The target was a DUF3139 domain-containing protein from Clostridium: MFDKLNKKWITKHKIVTVLIGLCFTQMAVIGYKKYQVYNNVRAYLINTKGYKAQNIKKIKVTHTYLGIILGPSSYPISVVFTDEPNALYQYAGYDKIYQLGVAGKPNEGKDFKYFEKPNVSK

The starting nanobody, numbered sequentially along its chain, was: EVQLVESGGGLVQPGRSLTLSCAASGSNVYSYLYGWYRQAPGKQRELVAAIGGEHTYYADSVKGRFTISRDNAKNSIYLQMNSLRPEDTALYYCARISFFDPEHMYWGQGTQVTVSS

In silico complex, binder last:
């Protein structure tokens, strides 16, 4: 009886250890993919849009499995530019980056400088 | 003071169509990310469709049946819902979307859509 209880405890401990290990591995993979998206959006801003690196104050990338609540299962991106501290530019994609729109406010009396105007004149 | 006002909900038969409208004030529909969420009783609120820049998003359950659009002159966002199913029954919310900052997330009051015989 005590040997059975010890065996069950040892088996549960191994199962818990494996689950903890899988969680750490998953966190590392997500961290690596977030860093790849960070590099891709930075390259988009500098190489495709022609912005200077000094104009980019912050790039934040998150990961979500909650596409139902927070949008598609993806890596949402926000960018803050140095000269527009109260504006938040929202991007999406992984390999191909595209702008979704803004949040917050432009500088007083001005338009959003880095807004990518959609083709909506039709 | 961003305000979003939905309209166009109602009771319809399966297979029919509805158009939801969202009139925005205090915020233009051109520069910001907007979308439609829905919430059925006992379920979590889910993003149905979104529009930002030149890009649109649709949940898999509505792709091909629903179309999101905007009209900059009327400062409004629309959801054209075709081929409605009973599973589409929900309270539909217009939202100005911010993925990173809940303080920049703005919601309308919701409009009820009921699909039933």
């Amino acid at each position: 009886m005590f040997d059975k209880l010890n065996k069950k405890w040892i088996t549960k401990h191994k199962i818990v250890t494996v689950l903890i290990g899988l969680c750490f591995t998953q966190m590392a993979v997500i961290g690596y993919k977030k860093y790849q998206v960070y590099n891709n959006v930075r390259a988009y801003l500098i190489n495709t849009k022609g912005y200077k690196a000094q104009n980019i104050k912050k790039i934040k990338v998150t990961h979500t499995y909650l596409g139902i609540i927070l949008g598609p299962s993806s890596y949402p991106i926000s960018v803050v530019f140095t000269d527009e501290p109260n504006a938040l530019y929202q991007y999406a994609g992984y390999d191909k980056i595209y702008q979704l729109g803004v949040a917050g406010k432009p500088n007083e009396g001005k338009d959003f400088k880095y807004f990518e105007k959609p083709n909506v004149s039709k | 003071e961003v305000q979003l006002v939905e309209s166009g909900g109602g009771l319809v038969q399966p297979g029919r169509s509805l158009t939801l409208s969202c009139a925005a004030s205090g915020s233009n529909v051109y520069s910001y990310l907007y979308g439609w969420y829905r919430q059925a009783p006992g379920k979590q609120r889910e993003l149905v469709a979104a529009i930002g820049g030149e890009h649109t998003y649709y949940a898999d359950s509505v792709k091909g049946r629903f179309t999101i659009s905007r009209d900059n002159a009327k400062n409004s966002i629309y959801l054209q819902m075709n081929s409605l199913r009973p599973e589409d029954t929900a309270l539909y919310y217009c939202a100005r979307i911010s993925f990173f900052d809940p303080e920049h997330m703005y919601w309308g009051q919701g409009t009820q859509v009921t699909v039933s015989s």

All structures and binding outcomes described here were predicted by computation, and none was measured.

## Mutant G52M

G52M, in the binder's CDR2, sharply decreased predicted affinity. The glycine had only grazed target Q99 and L100, and with methionine the binder could not be placed reliably. There was probably too little room for a long side chain beside this target strand.

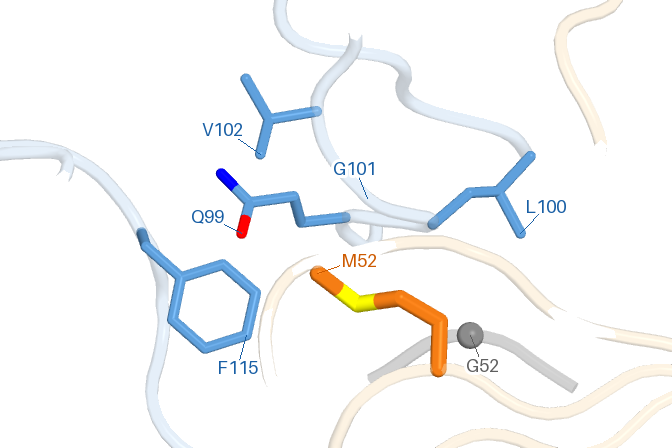
G52M near target Q99, L100 and V102, with the old residue in gray, the new one in orange and target residues in blue. Dashes in these pictures mark polar contacts in a single prediction; the text follows the consensus of the predictions, so the two can differ.

## Mutant H104L

With H104L in CDR3, the binder was predicted to bind more tightly, and this mutant became the parent sequence for further substitutions. Leucine lay against target A103 and G104, as histidine had, and may have suited these small residues better by being nonpolar. Elsewhere, binder Y57 gained contacts with target I68 and I69 and a hydrogen bond to the I68 backbone, which could also have contributed.

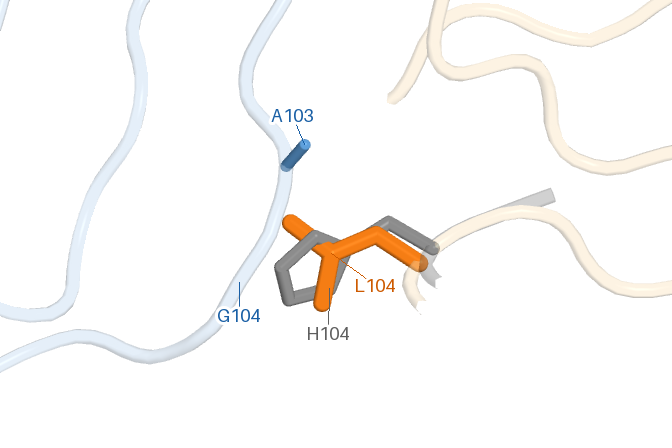
H104L beside target A103 and G104.

## Mutant G53A

The CDR2 substitution G53A was predicted to destabilize the complex. Alanine kept the main-chain hydrogen bond with target L100 and added a contact with target F115, but neighboring binder E54 no longer rested against target N119. Even a methyl group may have disturbed a loop shape that glycine adopted easily.

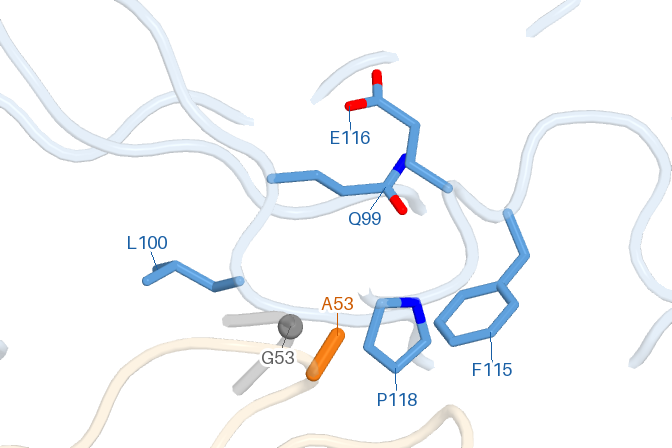
G53A with target L100, F115 and P118.

## Mutant Y32L

Predicted affinity was much lower for Y32L, in CDR1. Tyrosine had lain against target V102, A103 and F112 and hydrogen-bonded to the backbone of target G104. The mutant had no dependable binding geometry, which suggested that a branched aliphatic group could not replace the broad ring.

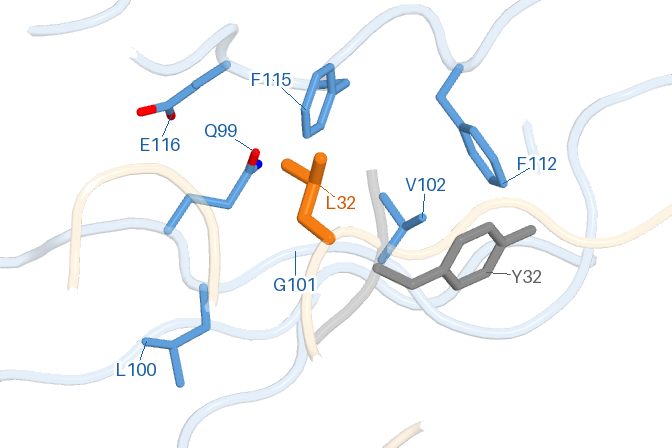
Y32L laid onto the parent's pose, near target V102, F112 and F115.

## Mutant G52Y

The G52Y mutant was predicted to bind far more weakly. As with methionine, replacing the glycine beside target Q99 and L100 left the arrangement of the complex uncertain. Two chemically different large residues had now fared alike, pointing to bulk as the likely cause.

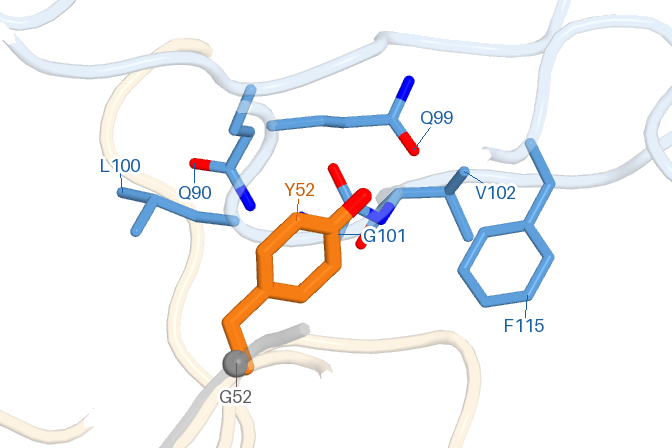
G52Y laid onto the parent's pose, near target Q99, L100 and G101.

## Mutant S31Y

Predicted affinity increased with S31Y in CDR1, which joined H104L in the parent sequence. Tyrosine preserved serine's main-chain hydrogen bond with target V102 and its contact with target F115, while also reaching target F112. An aromatic ring meeting both phenylalanines plausibly buried more nonpolar surface. Binder H55 also picked up target L100, and binder F99 settled against target Q90 and L100, although binder Y57 lost its hydrogen bond to target I68.

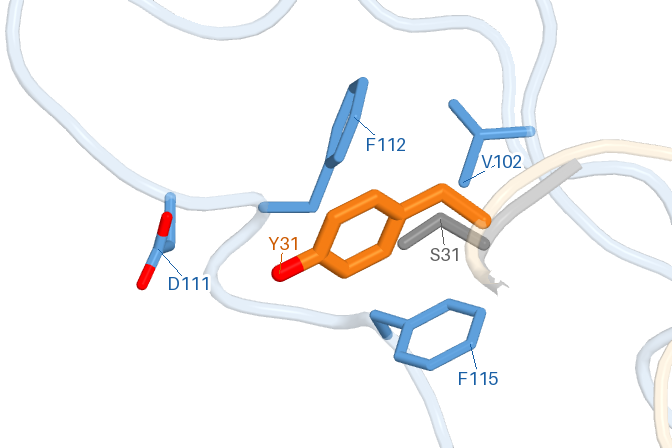
S31Y with target V102, F112 and F115.

## Mutant F100Y

F100Y, in CDR3, left predicted affinity about the same and was not kept. Phenylalanine had spanned target K60, V61, T62, P76, I77 and S78, whereas tyrosine retained only K60. New contacts from binder framework residues Y37 and L47 to target I68 and I69, respectively, may have offset the loss, or the original contacts may have contributed little.

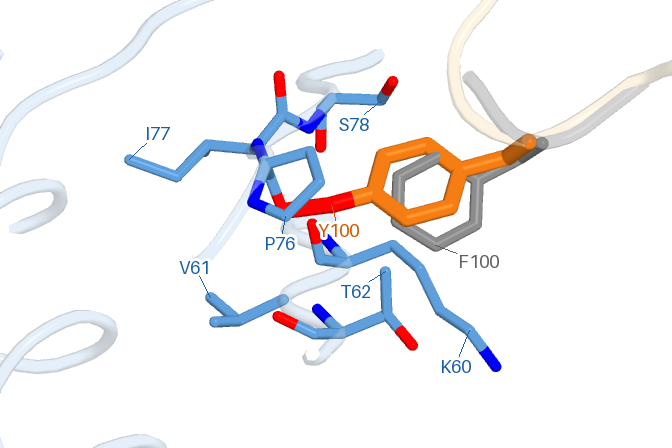
F100Y beside target K60 to T62 and P76 to S78.

## Mutant G53Y

G53Y was predicted to destabilize the complex severely. The new ring reached target F115, K117 and P118, but glycine's main-chain hydrogen bond with target L100 disappeared. Binder Y30, E54 and H55 also lost packing against target P118, N119 and L100, respectively. Taken with G53A, this suggested that a larger side chain here caused a greater disturbance of CDR2.

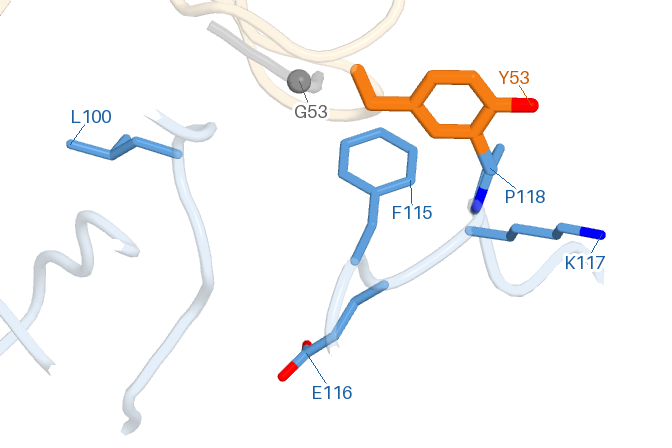
G53Y among target L100, F115, K117 and P118.

## Mutant H55L

Predicted affinity decreased with H55L in CDR2. Leucine touched target Y98 and L100 just as histidine had, so the local contacts did not explain the result. The losses lay in the binder's CDR3, where F99 no longer nestled against target Q90 and L100, and L104 parted from target L88.

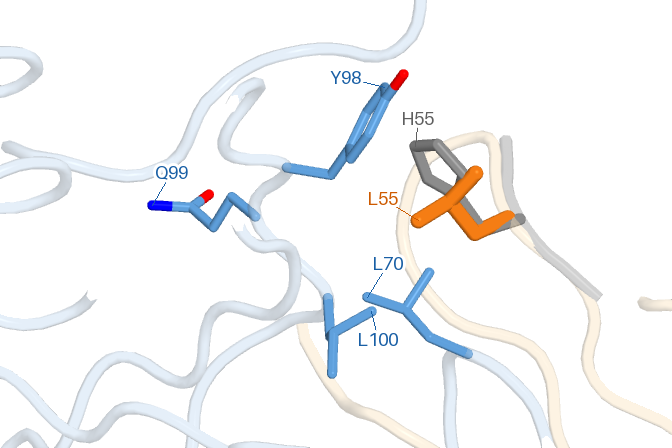
H55L next to target Y98 and L100.

## Mutant Y32I

With Y32I, the nanobody was predicted to bind much more weakly. No trustworthy model of the complex emerged to show what replaced tyrosine's contacts with target V102, A103 and F112. Isoleucine thus echoed leucine, implying that hydrophobicity alone was insufficient here.

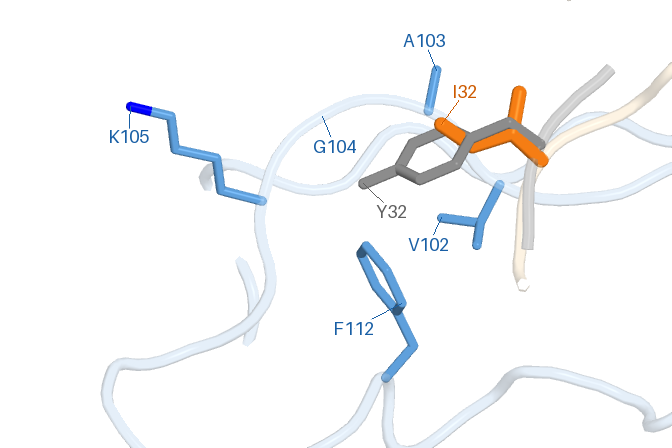
Y32I near target V102, A103, G104 and F112.

## Mutant F100G

F100G made little difference to predicted affinity, and the parent sequence was retained. Glycine gave up the ring's contacts with target K60 to T62 and P76 to S78, forming instead a hydrogen bond from its backbone to S78. Since tyrosine had also shed most of these contacts without penalty, the patch seemed to matter less than its extent suggested.

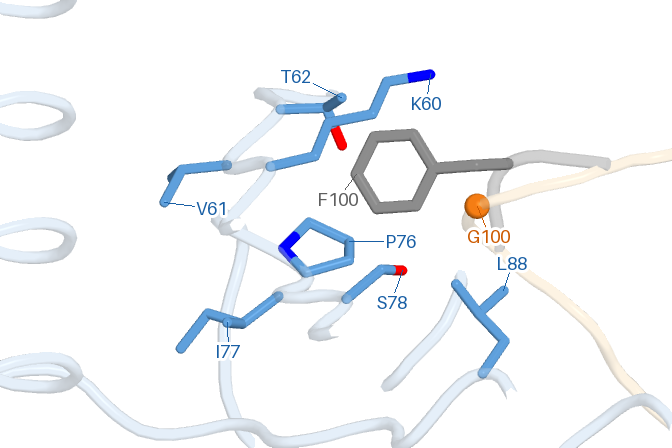
F100G with target K60, T62, P76 and S78.

## Mutant H55V

The H55V mutant had lower predicted affinity than the parent sequence. Valine still met target Y98 and L100, but binder F99 again lost its packing against target Q90 and L100. That loss had also accompanied the neutral F100G, so it was an incomplete explanation. Histidine's flat shape or polarity may have offered something both aliphatic replacements lacked.

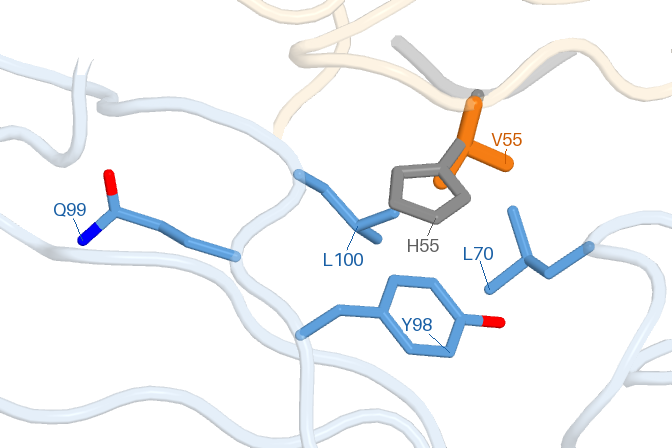
H55V beside target Y98, Q99 and L100.

## Mutant Y32F

Y32F was predicted to bind about as tightly as the parent sequence and was not carried forward. Phenylalanine maintained the contacts with target V102, A103 and F112 but, lacking the hydroxyl, made no hydrogen bond to target G104. Set against the leucine and isoleucine mutants, this indicated that the aromatic ring was the important feature.

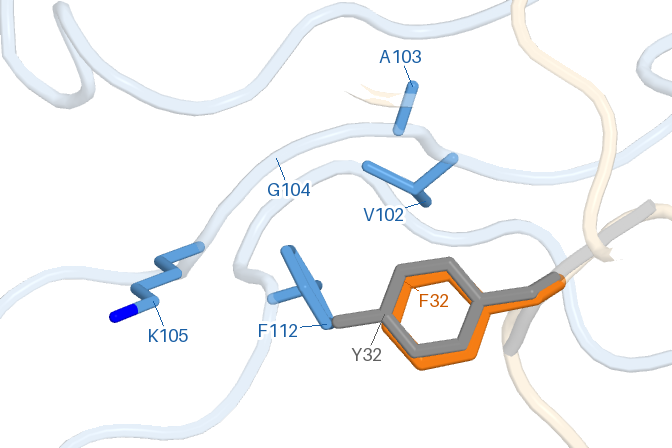
Y32F with target V102, A103, G104 and F112.

## Mutant L33D

A large decrease in predicted affinity followed the CDR1 substitution L33D. Leucine had made a hydrophobic contact with target L100, while the aspartate mutant could not be positioned with any certainty. Burying a carboxylate against a nonpolar side chain would cost it its hydration, a likely reason for the decrease.

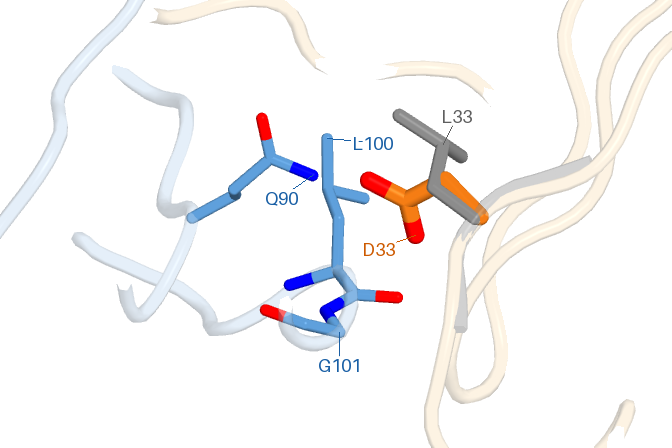
L33D laid onto the parent's pose, near target Q90, L100 and G101.

## Mutant Y57F

Predicted affinity was essentially unchanged by Y57F in CDR2, so tyrosine stayed. It had touched target G67 and L70 and hydrogen-bonded to the G67 backbone. Phenylalanine lost G67, kept L70 and met target Y98 and L100, apparently trading a polar interaction for nonpolar contact of similar worth.

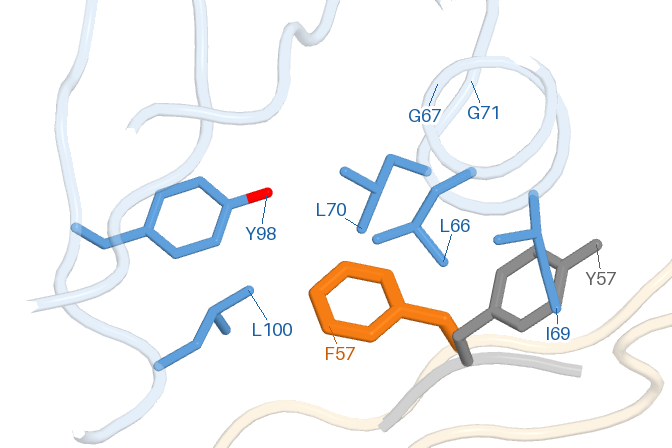
Y57F among target G67, L70, Y98 and L100.

## Mutant F99E

F99E, in CDR3, was predicted to destabilize the complex greatly. Phenylalanine had sat among target I69, P76, Q90 and L100. Glutamate kept the hydrogen bond from its backbone to Q90, but lay against target I68 and I69 and hydrogen-bonded to the I69 backbone. Binder H55 also lost target L100. The new interactions, including other binder contacts with I69, apparently could not repay the exchange of a ring for a charge in a largely hydrophobic site.

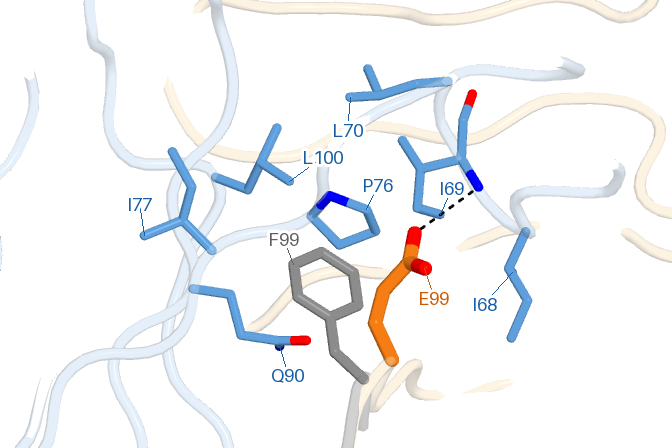
F99E with target I68, I69, P76, Q90 and L100.

## Mutant E54Q

The CDR2 substitution E54Q had no appreciable effect on predicted affinity and was not adopted. Glutamine reproduced glutamate's contacts with target P118 and N119, including the hydrogen bond to the N119 backbone. The negative charge therefore appeared dispensable.

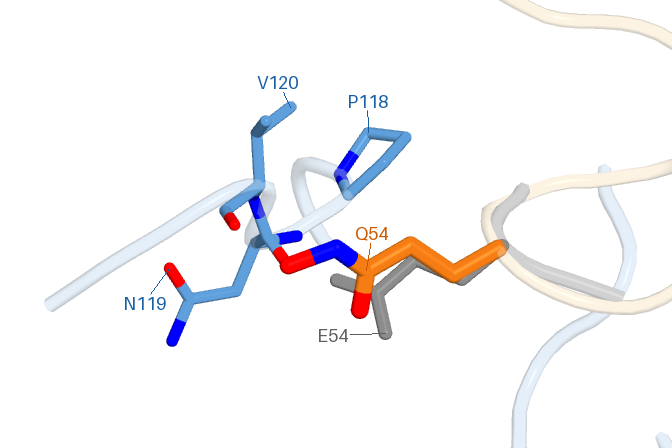
E54Q beside target P118, N119 and V120.

## The final design and the target's preferences

The best design carried S31Y and H104L and was predicted to bind far more tightly than the starting nanobody, through a confidently modelled interface.

Its sequence was: EVQLVESGGGLVQPGRSLTLSCAASGSNVYYYLYGWYRQAPGKQRELVAAIGGEHTYYADSVKGRFTISRDNAKNSIYLQMNSLRPEDTALYYCARISFFDPELMYWGQGTQVTVSS

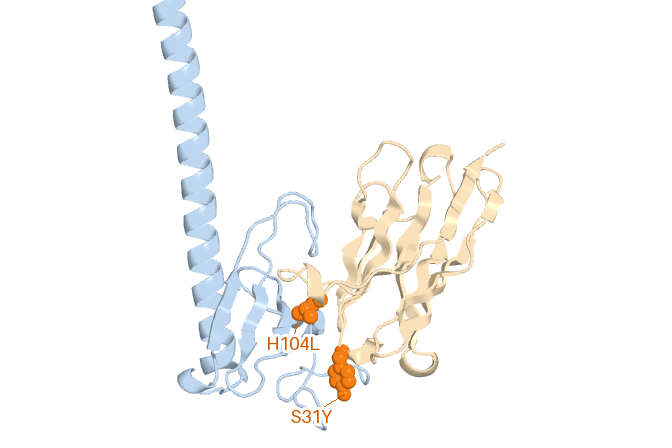
The final complex, with the target in pale blue, the binder in pale orange and the side chains of binder Y31 and L104 as orange spheres.

The predictions favored a binder built around the target strand from Y98 to A103, with main-chain hydrogen bonds from binder positions 31 and 53 and largely nonpolar contacts around them. On the binder, they favored tyrosine at 31 against target F112 and F115, an aromatic ring at 32, leucine at 33 and phenylalanine at 99 against target L100, and leucine at 104 beside target A103 and G104. Glycine was preferred at binder positions 52 and 53, and histidine at 55, over every replacement tried.

The binder changes to avoid, according to the predictions, were added bulk at 52 or 53, branched aliphatic residues at 32 or 55, and acidic residues at 33 or 99. The hydroxyls of binder Y32 and Y57, the charge of E54 and the whole side chain of F100 could each be removed singly with little change in predicted affinity.